Engineer: This site is largely made of loops, with exposed aromatic and aliphatic side chains lying among acidic and basic ones. A binder has to cover the greasy parts while leaving the polar groups with partners or water. The target is NADH dehydrogenase [ubiquinone] iron-sulfur protein 3, a subunit of mitochondrial complex I.

Target: MLFLPATVRQQNDVIHKQLSAFGEYVAEILPKYVQQVQVTCFNELEICIHPDGIIPVLTFLRDHTNAQFKSLSDLTAVDIPTRQNRFEIVYNLLSLRFNSRVRVKTYTDELTPLESSVSVYKASNWYEREIWDMFGVFFANHPDLRRILTDYGFEGHPFRKDFPLSGYVEVGVW

Starting minibinder, 77 residues: EKISKKDLRKIYEILLENYDEFKENPNQAYVKYYYIFKKYLSEKRLRIVMRYLLAIMYKFAGGGTYEEMYEEYKKVQ

The predicted pose of the binder on its target:
């Protein structure tokens, strides 16, 4: 019973075990990309992936017969400055077929581009633009991001907390 | 953490030689050069180079000119 529709009359413990089993299944099928699987205390399945796995993992979840997460309900970013890879990117997916949700998470920094997920979910277009606007995360192969720096000037991205222009102060020593 | 003079000069040369590309399509230009450099540089050196490239891009995007960037380039000796 791989991440099937929630049993509305069942205990949260049963739902938790079903979500855990599905998460482990995804990890077994896509071991190259899946780094961690967990279910929160609110019965929310989270799958942490390597950034190189965005397209293969999302495509698997969208198309696999026992998953069918055909809807992207939300795509968000969180800035966690204490991490080396400070930006947490969260894909919130919905399977109407199985009445189920999953969060796919990956991490990047201000320098490493992520592959755009627009090829998998058209809804990603707007969300990725907002993440770029707010955090300055680069998306490779996004159709609409070509002019953002020129549109906003160099006032910086509103949610970047520590982008100093003076980062090359000691160039002359070398 | 610190960039070599050689790498900093190279960054300015790329920005100046491709000034219109970076001005018109900065996101696509950044991603293009990220992957070009990734082929040749260690991950540590790549991060240093791209950090300085991005800082210079930000410095000149809000009304900077080719001539202003060239004057900064000349200071890298």

How do the two meet?

Analyst: The structures and all effects on binding come from a prediction model's assessment of the interface, not from measurement. On binder helix 2, N27, Y30 and V31 gather around target F138. Binder Y30 also hydrogen-bonds to the backbone of target L111, and binder Y34 covers target T112 and P113. On binder helix 3, L54 meets the same F138, R47 and R51 form salt bridges with target D109 and E110, and Y58 hydrogen-bonds to target H157.

Engineer: With that as the working design, what does A55G do?

Analyst: Predicted affinity is about the same, so the mutation is not kept. Binder A55, on helix 3, has no steady partner, and glycine only grazes target Y168 and W174. The methyl group seems to contribute little in this pose.

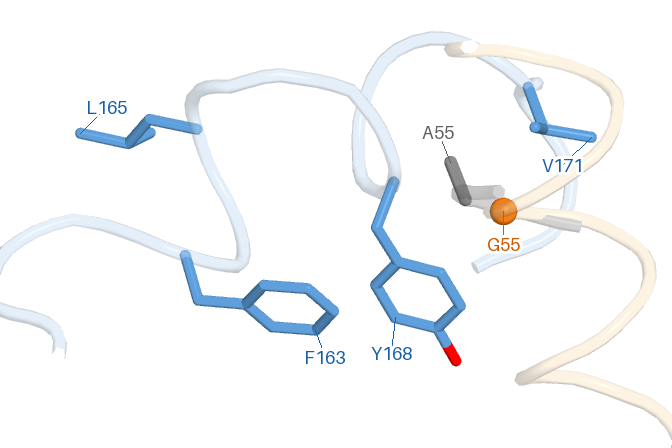
A55G near target F163, L165 and Y168, with the old side chain gray, the new one orange and target residues blue. In every panel, a dashed line is a polar contact in that particular model; a bond that most other predictions lack is treated as absent in the text.

Engineer: What about L8F, Y30I, M57Y and G62I together?

Analyst: Predicted affinity falls. In the working design, L8 touches target V171 and Y30 lies against target L111 and F138, while binder M57 and G62 have no steady contacts. The variant cannot be placed reliably, so its new contacts are unknown and no single mutation can be blamed.

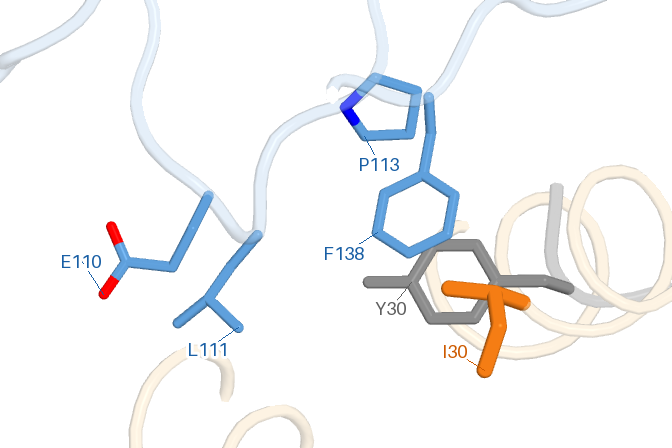
Y30I beside target L111, P113 and F138.

Engineer: And L8V, Y30F, Y34N and A61S?

Analyst: That variant is far inferior by the score. Phenylalanine lacks the hydroxyl of binder Y30, and asparagine offers much less surface than binder Y34 for covering target T112 and P113. Valine also shortens the side chain that meets target V171. Any of these could matter, but the pose is too uncertain to tell.

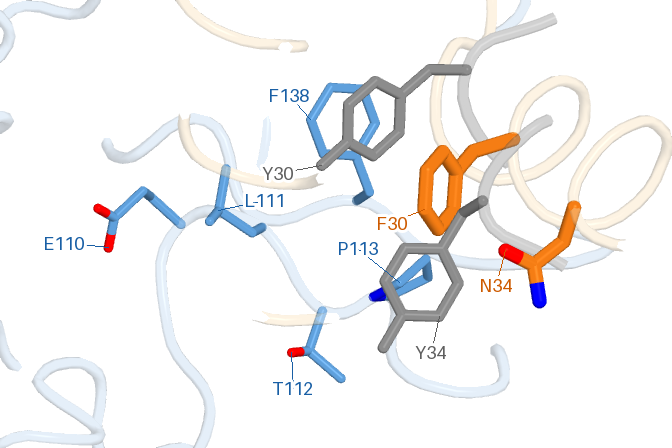
Y30F and Y34N laid onto the earlier pose, with target L111, T112, P113 and F138.

Engineer: How do N25L, Y30I, Y35N and I56L fare?

Analyst: Predicted affinity is much lower. In the working design, N25 rests against target R146, Y35 brushes target P113 and I56 has no steady partner. No dependable pose emerges for the variant. Replacing binder Y30 is a recurring suspect, though other mutations again accompany it.

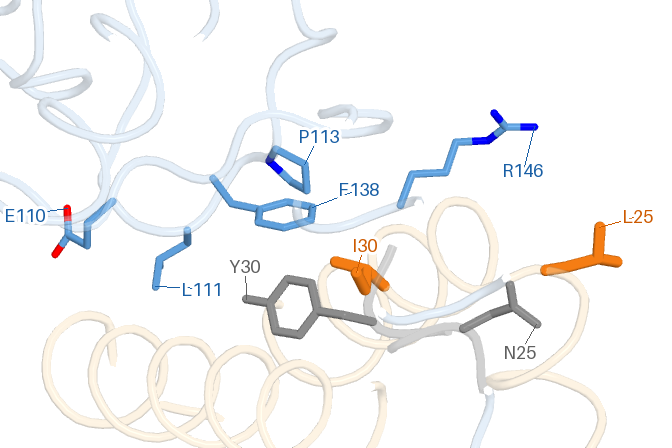
Y30I and N25L with target L111, F138 and R146.

Engineer: What happens with K2F, N27W, R47K and Y58M?

Analyst: Predicted affinity falls. Binder W27 adds contacts with target W132 and L149 and a hydrogen bond to the backbone of target F139. Binder F2 reaches target V173, and binder K47 keeps the bridge to target D109. However, binder M58 loses the hydrogen bond to target H157, binder Y30 loses its packing against target L111, and binder V31 leaves target F138. Those losses may outweigh the added surface.

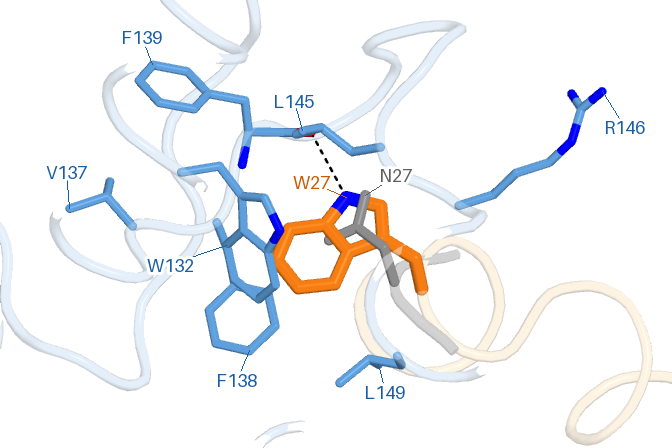
N27W among target W132, F138, F139, L145 and L149.

Engineer: And K2H, I3V, R47Y and Y58F?

Analyst: This variant is inferior by the score. It removes the charge that pairs with target D109 and the hydroxyl that presumably bonds to target H157, whereas binder K2 and I3 have little contact to lose. Both removals are plausible costs, but there is no trustworthy pose to confirm either.

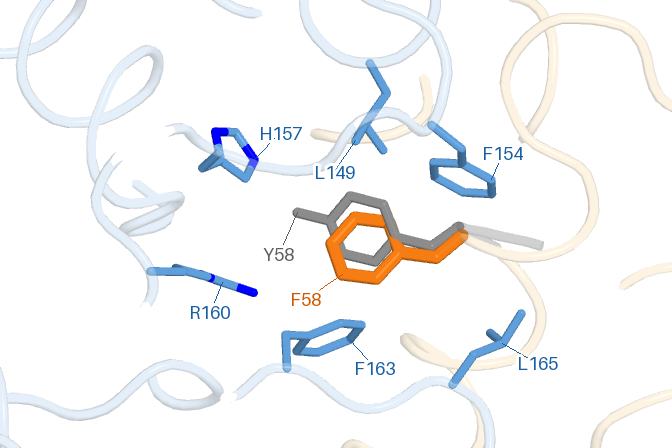
Y58F laid onto the earlier pose, near target H157, R160 and F163.

Engineer: What does Y30V do alone?

Analyst: Predicted affinity is lower, and this time the cause is isolated to a single position. The new pose is uncertain, but valine is probably too short to span target L111 and F138, and its side chain cannot hydrogen-bond.

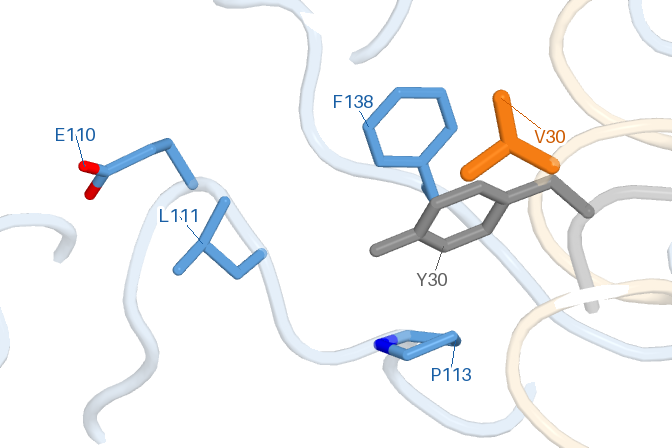
Y30V beside target L111 and F138.

Engineer: How about N27Y, Y35F, M50W and Y52L?

Analyst: Predicted affinity falls sharply, so the starting sequence remains the working design. Binder N27 nestles against target F138 and L145, while the other three original residues only skim the target. Added bulk at 27 or 50 may disturb the fit, but without a reliable pose the contacts cannot explain the result.

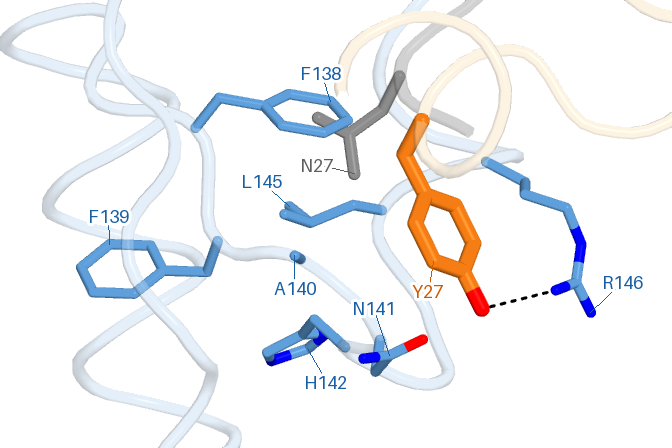
N27Y near target F138, H142 and L145.

Engineer: What about Q28N?

Analyst: Predicted affinity rises, and this becomes the working design. The helix 2 side chain shortens by one methylene, trading a glancing contact with target R146 for one with target H142. The binder shifts, so its Y58 gains target R160 while its V31 loses target F138. Position 28 itself touches so little that the benefit is probably indirect.

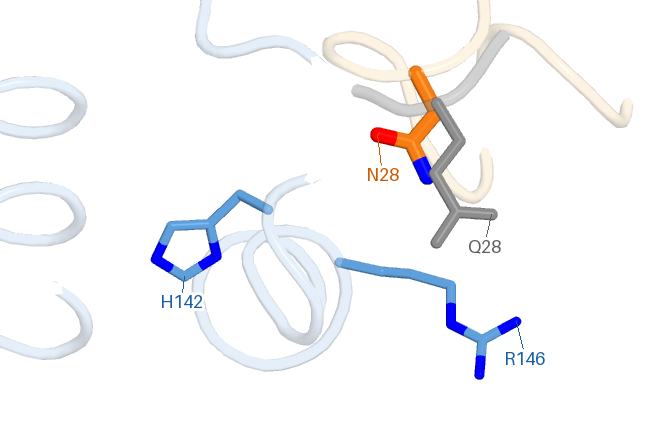
Q28N near target H142 and R146.

Engineer: And F22L, N27H, A55E and M57F?

Analyst: The variant is superior by the score, and all four mutations carry forward. Binder N27 by now meets target W132, F138 and L145 and bonds to the backbone of target F139; histidine keeps all that and also lies against F139. Binder F57 and V31 gain target F138. Binder position 55, which by now touches target F163 and Y168, keeps only F163 as glutamate. Binder position 22, on helix 1, has no steady contact either way. Fuller coverage of the aromatic patch may explain the gain, though no mutation is isolated.

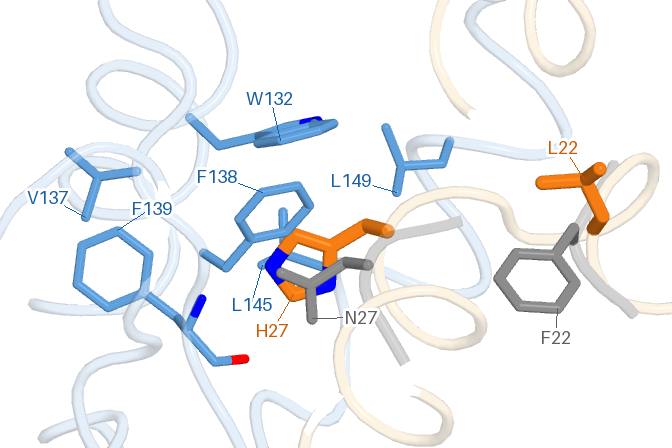
N27H and F22L with target W132, F138, F139 and L145.

Engineer: What does G63N do?

Analyst: Predicted affinity holds level, and glycine stays. The pose shifts, but this binder loop position gains only a faint contact with target F154, probably too slight to matter.

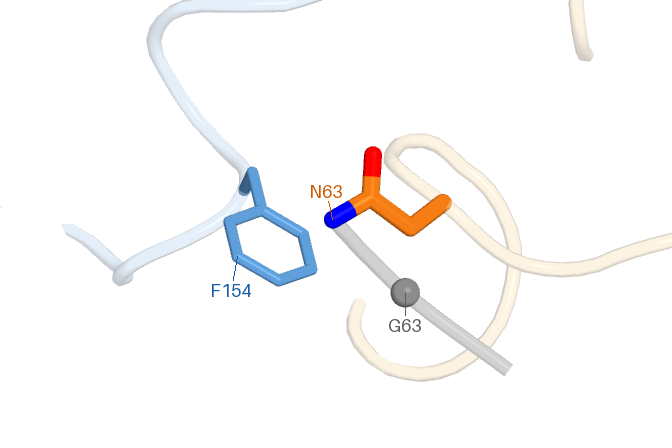
G63N near target F154.

Engineer: And L54H?

Analyst: Predicted affinity is much lower. Histidine still touches target L111 and F138, but loses target E110 as the pose moves. A flat, polar ring probably suits this greasy spot less well than leucine, because its nitrogens give up water without finding an evident partner.

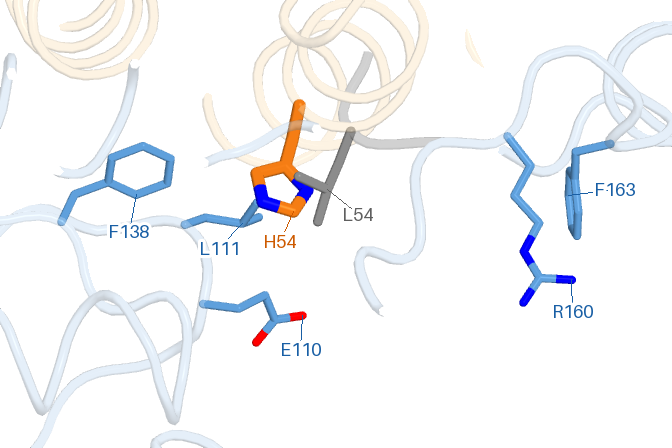
L54H among target E110, L111 and F138.

Engineer: What about H27R, E55L, F57L and Y58R?

Analyst: That is far inferior by the score. Binder R27 forms a salt bridge with target D151 but gives up target F138 and F139. Binder R58 exchanges target F154, H157 and R160 for target F159. Binder L57 loses target F138, and binder L55 moves to target Y168. The new charge pair apparently cannot replace the lost packing and hydrogen bonds.

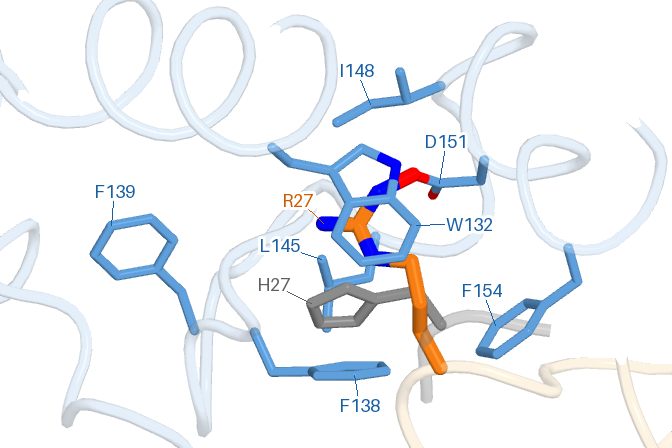
H27R with target W132, F138, L145 and D151.

Engineer: How does N25D fare?

Analyst: Predicted affinity falls. This binder loop residue stays against target R146 and gains a salt bridge with it, but the pose shifts and binder F57 leaves target F138. The bridge may not repay the cost of stripping water from both charges; the contacts do not settle it.

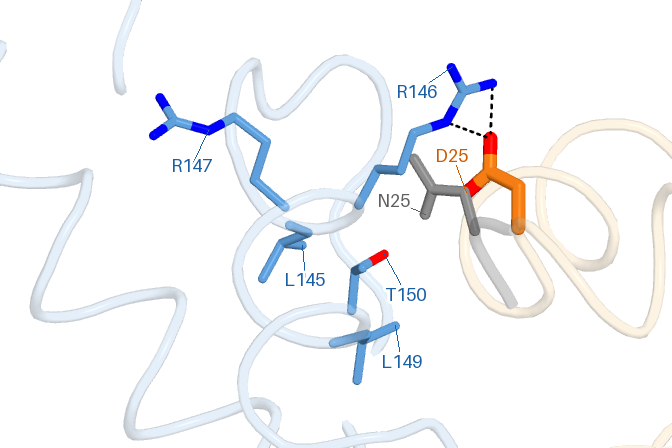
N25D near target R146 and R147.

Engineer: And F57M?

Analyst: The variant is comparable by the score, and F57 stays. Methionine loses target F138 and only brushes target F154, while binder L54 slips off target L111. Those contacts seem dispensable here, which suggests that phenylalanine at 57 is not the main source of the earlier gain.

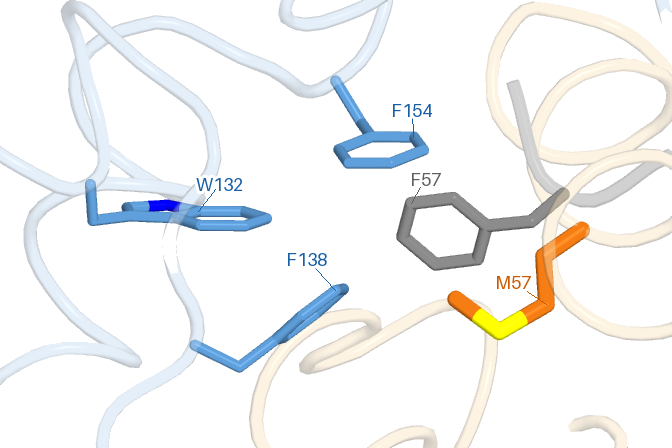
F57M with target F138 and F154.

Engineer: What does S4I do?

Analyst: Predicted affinity is essentially unchanged, so serine stays. Neither residue, in the loop at the binder's N-terminus, engages the target steadily, so the extra hydrophobic surface appears to have nothing to cover.

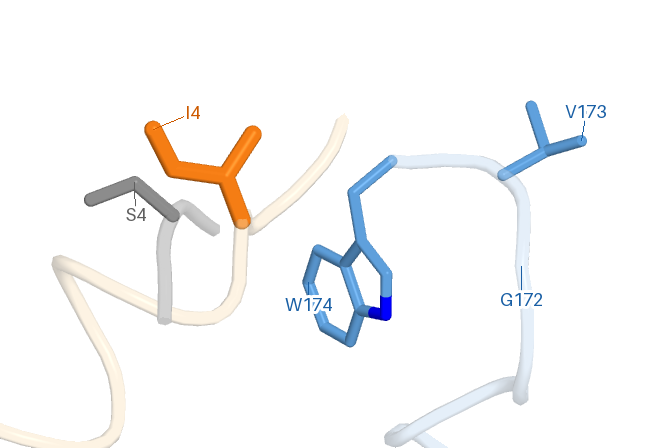
S4I near target V173 and W174.

Engineer: And N25L, H27Y, L54R and Y58I?

Analyst: Predicted affinity falls steeply. Binder L25 and Y27 broaden their contacts around target R146, and binder R54 bonds to the backbones of target E110 and G136. But that arginine sits near the like charge of target R160, binder positions 31, 54 and 57 all leave target F138, and binder I58 loses target H157 and R160. Repulsion and lost packing plausibly outweigh the gains.

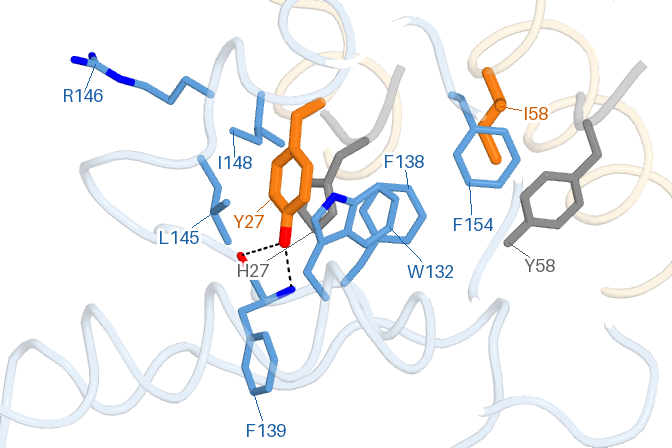
H27Y and Y58I with target W132, F138, R146 and F154.

Engineer: What about N28Q, I36Y, E55A and F57M?

Analyst: Predicted affinity is lower. Binder Q28 skims target H142 and L145, binder A55 keeps target F163, and binder Y36 has no steady partner. Binder M57 leaves target F138, and a shift brings binder Y58 and A61 onto target L149. Since F57M alone is neutral and Q28N alone is beneficial, the return to glutamine is a reasonable but unproven suspect.

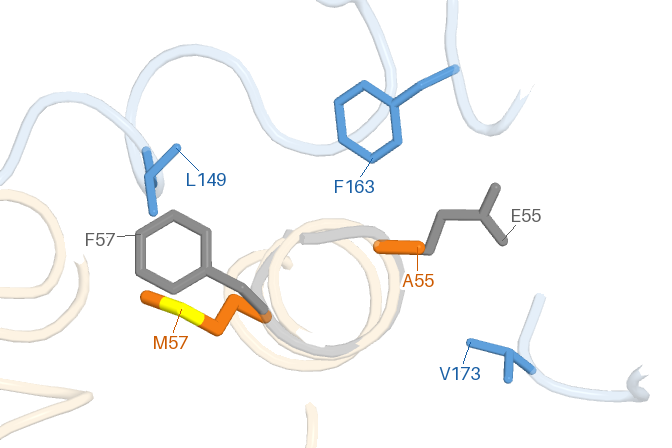
E55A and F57M with target L149 and F163, the old binder laid onto the new pose.

Engineer: Which design is best overall?

Analyst: The one carrying F22L, N27H, Q28N, A55E and M57F. Its predicted affinity is far higher than at the start, and its interface is modelled with confidence.

Final sequence: EKISKKDLRKIYEILLENYDELKENPHNAYVKYYYIFKKYLSEKRLRIVMRYLLEIFYKFAGGGTYEEMYEEYKKVQ

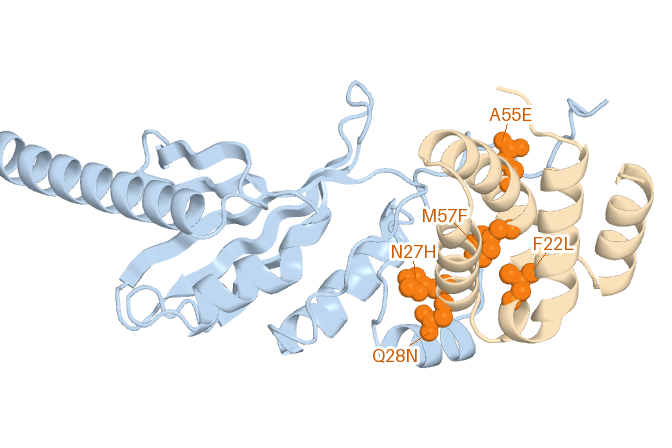
The final complex, target pale blue and binder pale orange, with the side chains that differ from the start as orange spheres.

Engineer: What does this target want from a binder?

Analyst: The predictions favor surrounding target F138 with the rings and aliphatic side chains of binder H27, Y30, V31 and L54. Single mutations support tyrosine over valine at 30, leucine over histidine at 54, and asparagine over aspartate at 25 and over glutamine at 28. Binder H27 and Y30 also hydrogen-bond to the target backbone. Around that core, binder Y34 covers target P113, binder R47 and R51 pair with target D109 and E110, and binder Y58 bonds to target H157. Every variant replacing Y58 has lower predicted affinity, though none changes it alone. Position 57 accepts phenylalanine or methionine. The predictions argue against shrinking Y30, putting polar or positive groups at 54, and trading the central packing for extra salt bridges.